Client: Which surface does this nanobody cover on its target, a Burkholderiales transglycosylase SLT domain-containing protein?

Target: MTARRCRPWLLAVWLLGGPAHACWQDAAARYGVNASLLYAIARTESRLDPLARGRTNANGSYDIGLMQINSGWLPTLRRYGIGERQLYDACTNIHIGAWILAQNMRRLGNSWDAVGAYNAADPKKRLAYALKVYRNLPPTVQP

Starting nanobody: DVQLVESGGGLVQPGGSLRLSCAASESTLSKFDMAWYRQGPGEQRELVAVITRGGNTAYADSVKGRFTISRDNAKNMVYLLMSNLRPEDTAVYYCNRNIFGPWGQGTQVTVSS

Consultant: It covers a largely hydrophobic helical patch including Trp112, Leu127 and Tyr134, bordered by loops. All structures and outcomes here are computed, not measured. Numbering is sequential along each chain, with no antibody scheme. Each variant is compared with the parent, the best design so far.

Client: What does R53L do? The binder's Arg53, in CDR2, only grazes target Asp113.

Consultant: Predicted binding is essentially unchanged, so the parent stays. Leucine makes no lasting contact, suggesting that this position contributes little.

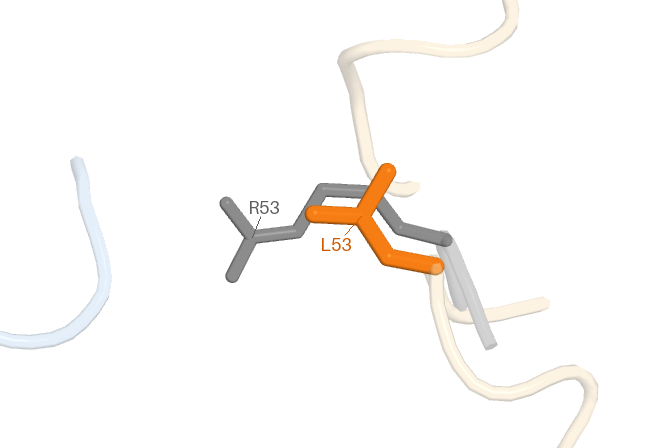
R53L, with the old binder overlaid on the new pose, old side chain gray and new orange; target residues, blue elsewhere, are too distant to appear. Throughout, dashed lines are the polar contacts of just the one model drawn; the text counts only contacts that most of the models share.

Client: And F100P? In CDR3, Phe100 rests against target Asn34.

Consultant: Predicted binding is reduced, and the variant is dropped. No reliable pose emerges. Proline removes the aromatic ring and constrains the backbone, and either could unsettle the loop.

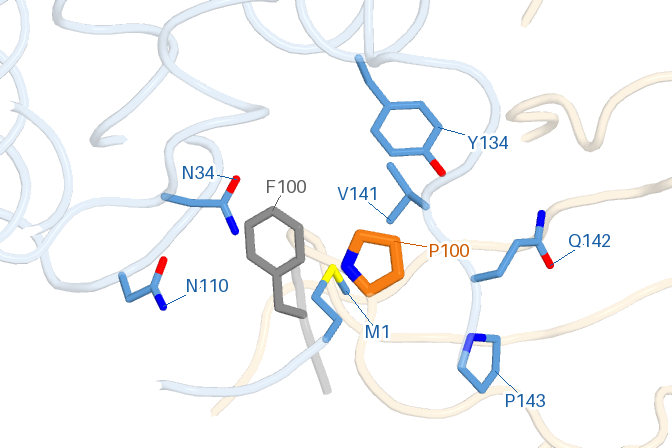
F100P with target residues including Asn34, Asn110 and Tyr134.

Client: Next door, Ile99 lies against target Ser111 and Trp112. What about I99S?

Consultant: The parent stays, because predicted binding is reduced. The placement of the binder becomes uncertain, probably because a small polar serine cannot replace isoleucine's hydrophobic contact.

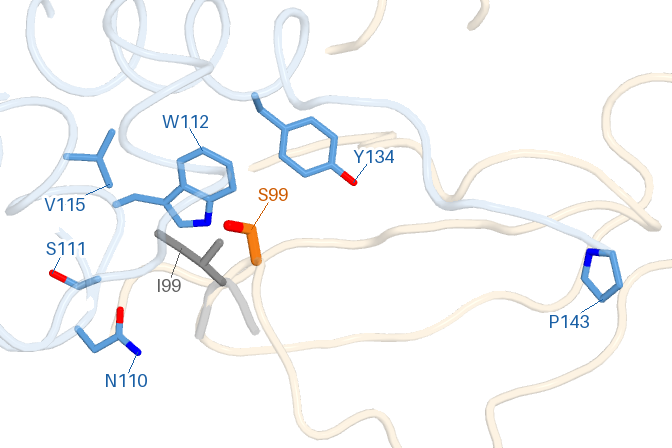
I99S with target residues including Ser111, Trp112 and Val115.

Client: What if I99F replaces that same isoleucine?

Consultant: Predicted binding is improved, making this the new parent. The ring reaches target Leu37, Trp112, Val115 and Tyr134, apparently filling a hydrophobic pocket that isoleucine only borders. The binder's Ala35 and Val50 also come into contact with Trp112.

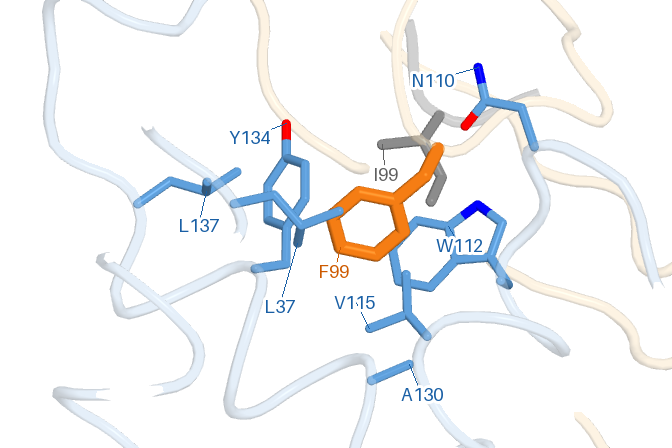
I99F with target residues including Leu37, Trp112, Val115 and Tyr134.

Client: Gly101 in CDR3 just brushes target Asn110. How does G101D fare?

Consultant: It gives reduced predicted binding and is set aside. Aspartate also only brushes Asn110, so the contacts offer little explanation. The loop may need glycine's backbone freedom.

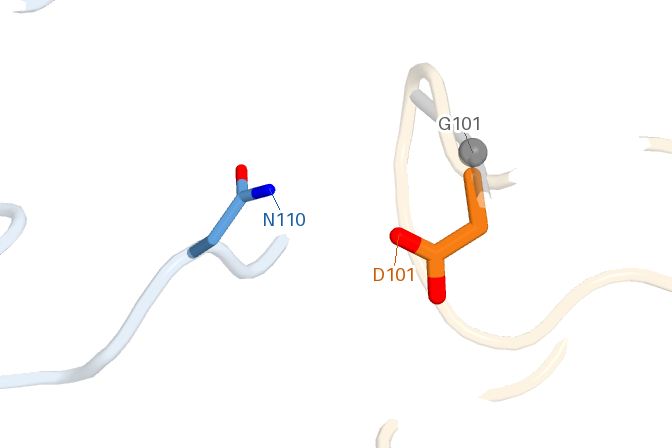
G101D with target Asn110.

Client: Asp33 in CDR1 sits near target Asp113, another negative charge. What happens with D33R?

Consultant: Predicted binding is sharply reduced, and the parent is kept. The variant has no dependable pose. Opposite charges might seem an obvious match, but arginine may be too long and polar for this spot.

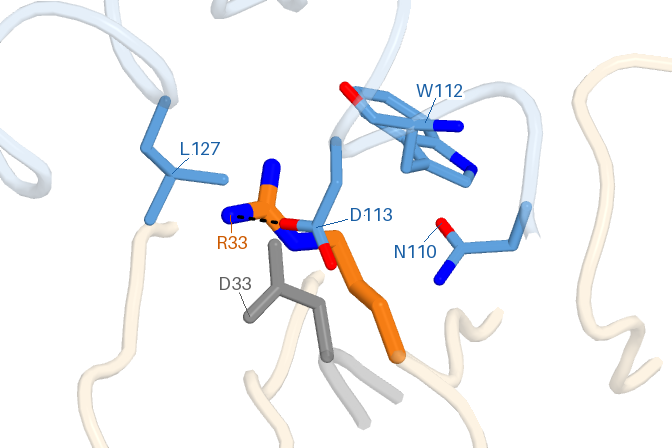
D33R with target Asn110, Trp112, Asp113 and Leu127.

Client: And D33N, for the same aspartate beside target Asp113?

Consultant: That leaves predicted binding about unchanged, so Asp33 remains. Asparagine hydrogen-bonds to Asp113 and touches Trp112, while the binder's Tyr37 loses its packing against Trp112 and Leu47 its backbone hydrogen bond to target Tyr134. Gains and losses may cancel; removing the charge alone seems insufficient.

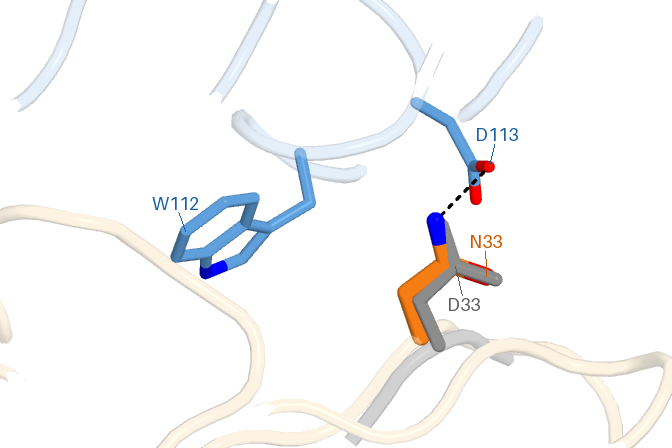
D33N with target Trp112 and Asp113.

Client: Val50 in CDR2 contacts target Trp112 and Leu127. What does V50G do?

Consultant: With glycine, predicted binding is reduced, so valine stays. The position loses Trp112 and hardly reaches Leu127, probably leaving a gap between hydrophobic surfaces.

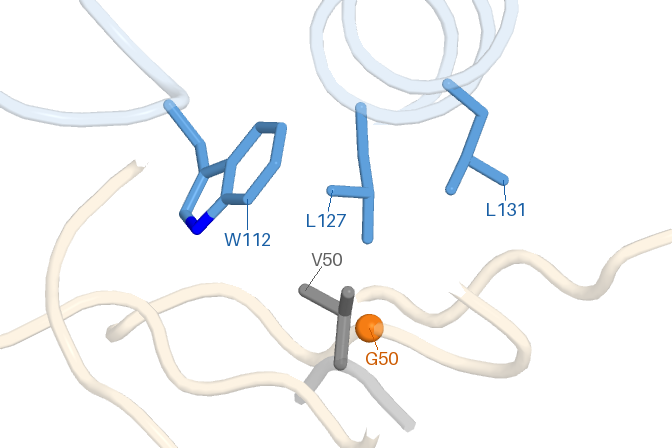
V50G with target Trp112, Leu127 and Leu131.

Client: How about N98S? Asn98 in CDR3 leans on target Asn110.

Consultant: This variant becomes the parent, with improved predicted binding. Serine keeps the Asn110 contact, and the neighboring Phe99 now also reaches target Ala130 and Val133. The smaller side chain may let that ring settle deeper.

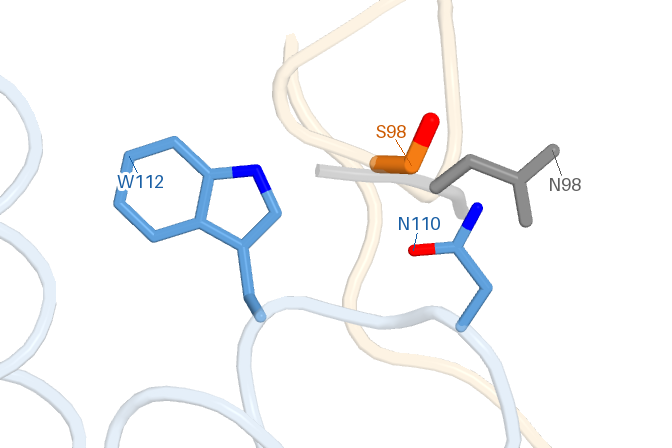
N98S with target Asn110 and Trp112.

Client: The binder's Phe100 now lies against target Asn34, Leu37 and Leu137. What about F100R?

Consultant: Predicted binding is greatly reduced, and phenylalanine is retained. Arginine gives up all three contacts and merely skims target Thr140, while the binder's Tyr37 loses its hydrogen bond to Trp112. Together with the proline result, this suggests that the leucines want a large hydrophobic partner.

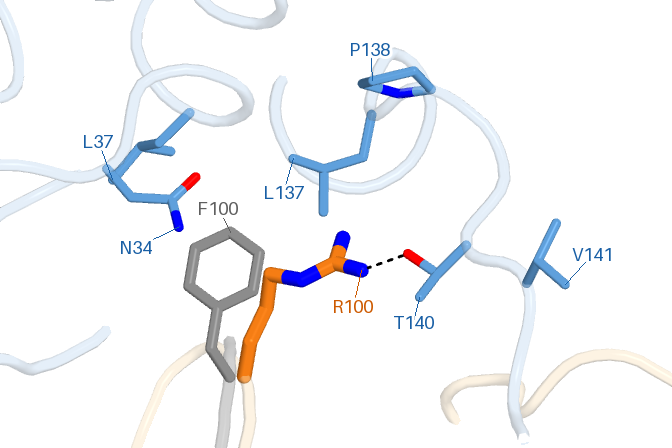
F100R with target residues including Asn34, Leu37, Leu137 and Thr140.

Client: The binder's Asp33 now touches target Trp112 and remains near Asp113. What does D33I bring?

Consultant: Predicted binding is greatly improved, and this is the new parent. Isoleucine nestles against target Trp112, Asp113 and Leu127, with a backbone hydrogen bond to Asp113. The gain comes despite the binder's Arg53 losing a salt bridge to Asp113. Since neutral asparagine makes no difference, hydrophobic fit probably matters more than relief of repulsion.

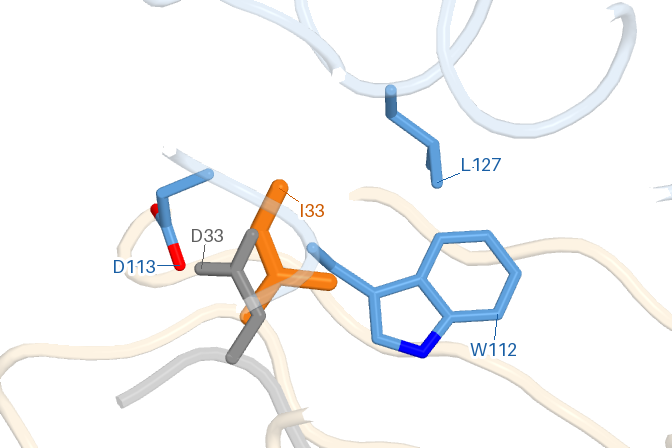
D33I with target Trp112, Asp113 and Leu127.

Client: Ala35 in CDR1 also touches target Trp112. And A35N?

Consultant: A large reduction in predicted binding rules it out. Asparagine still touches Trp112, but the binder's Phe100 loses target Leu37, and Gly101 loses a backbone hydrogen bond to target Asn110. A larger polar group here plausibly shifts the binder enough to disturb CDR3.

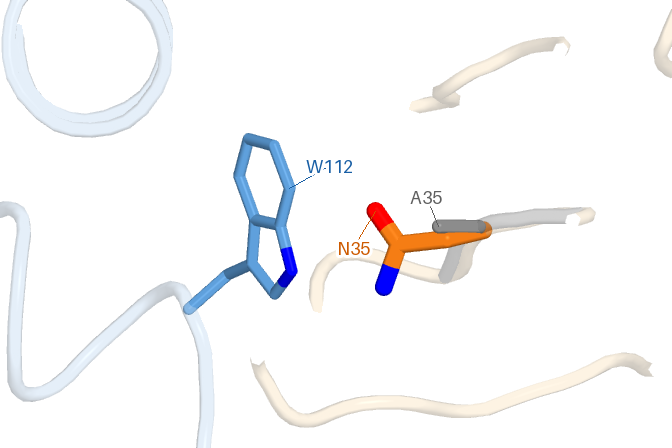
A35N with target Trp112.

Client: What happens with S98I, where the binder's serine meets target Asn110?

Consultant: Predicted binding is strongly reduced, so serine stays. No convincing pose is found. With serine also ahead of asparagine, space looks limited here, and branched isoleucine probably crowds the loop.

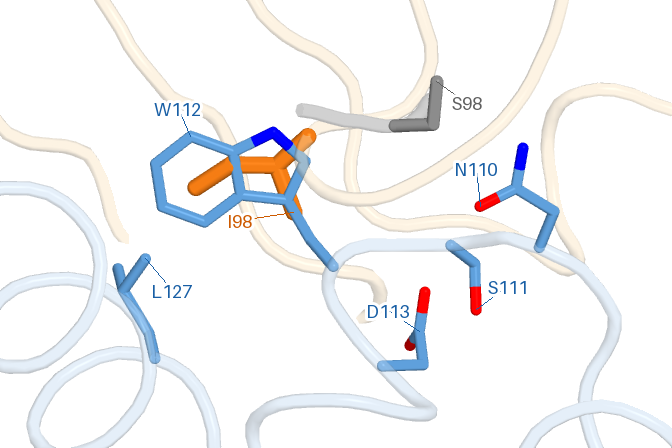
S98I overlaid on the parent's pose, with target residues including Asn110, Ser111 and Trp112.

Client: And V50R, replacing the binder's valine against target Trp112 and Leu127?

Consultant: Here predicted binding is reduced, and the parent stands. Arginine keeps Leu127 but loses Trp112, and the binder's Ile33 parts from Asp113 and Leu127. New contacts from framework Gln44 to target Pro139 and Thr140 do not compensate. Given the glycine result too, a compact hydrophobe seems to fit best.

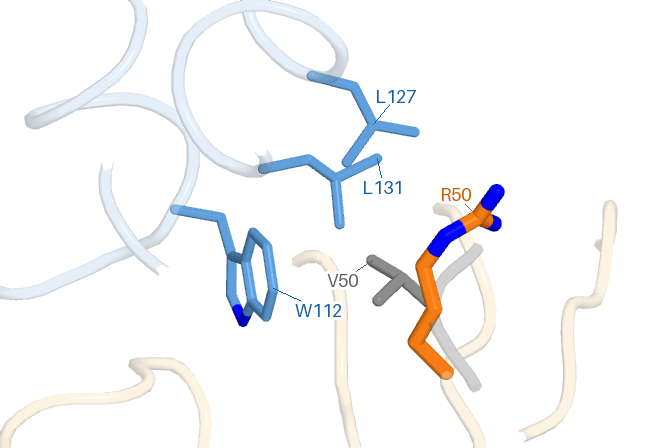
V50R with target Trp112, Leu127 and Leu131.

Client: The binder's Phe99 contacts target Leu37, Trp112, Val115, Ala130, Val133 and Tyr134. What does F99V do?

Consultant: Valine brings reduced predicted binding and is not kept. It reaches only Trp112 and Tyr134, and the binder's Ala35 and Val50 lose Trp112. It is hydrophobic, but apparently too short to fill the pocket.

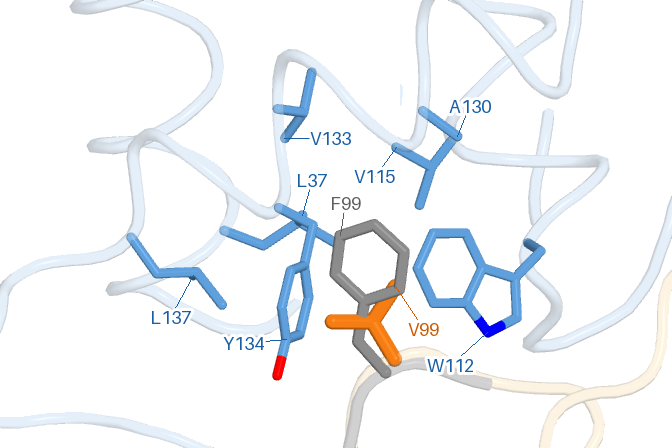
F99V with target residues including Leu37, Trp112, Val115 and Tyr134.

Client: And F99K, for that same ring in the pocket?

Consultant: Predicted binding is severely reduced, so Phe99 remains. Lysine touches target Tyr134 and Leu137 but loses Trp112 and the rest of the pocket. It has length, yet its charge is probably costly to bury among these nonpolar side chains.

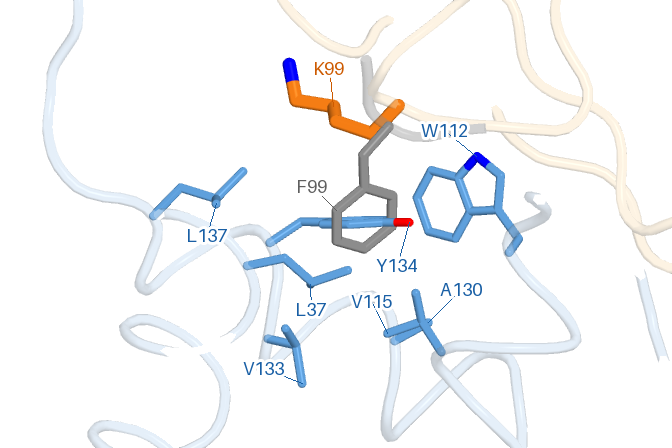
F99K with target residues including Trp112, Tyr134 and Leu137.

Client: Which design comes out best overall?

Consultant: The one carrying D33I/N98S/I99F. Its predicted binding is greatly improved over the start, and its interface is modelled with confidence.

Final nanobody: DVQLVESGGGLVQPGGSLRLSCAASESTLSKFIMAWYRQGPGEQRELVAVITRGGNTAYADSVKGRFTISRDNAKNMVYLLMSNLRPEDTAVYYCNRSFFGPWGQGTQVTVSS

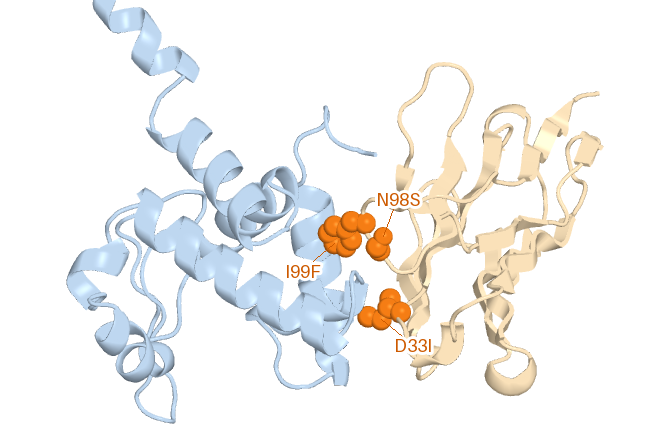
The final complex, with the target pale blue, the binder pale orange and the side chains changed from the start as orange spheres.

Client: So what does this target want from a binder?

Consultant: The predictions favor close hydrophobic packing around target Trp112. In CDR3, that means an aromatic ring at binder position 99, filling the pocket lined by target Leu37, Trp112, Val115, Ala130, Val133 and Tyr134, and another at 100 against Leu37 and Leu137. Small residues suit the flanks, with serine at 98 and glycine at 101, both near target Asn110.

In the other loops, they favor isoleucine at 33 and valine at 50, bridging target Trp112 and Leu127, with a small alanine at 35. Framework Tyr37 and Leu47 also contact Trp112 and Tyr134, though no substitution tests them, and position 53 appears to matter little.

The predictions argue against long positive side chains at 33, 50, 99 and 100, even with target Asp113 close to 33. They also disfavor extra bulk at 35 or 98, aspartate at 101, proline at 100, and shrinking the hydrophobic side chains at 50 or 99.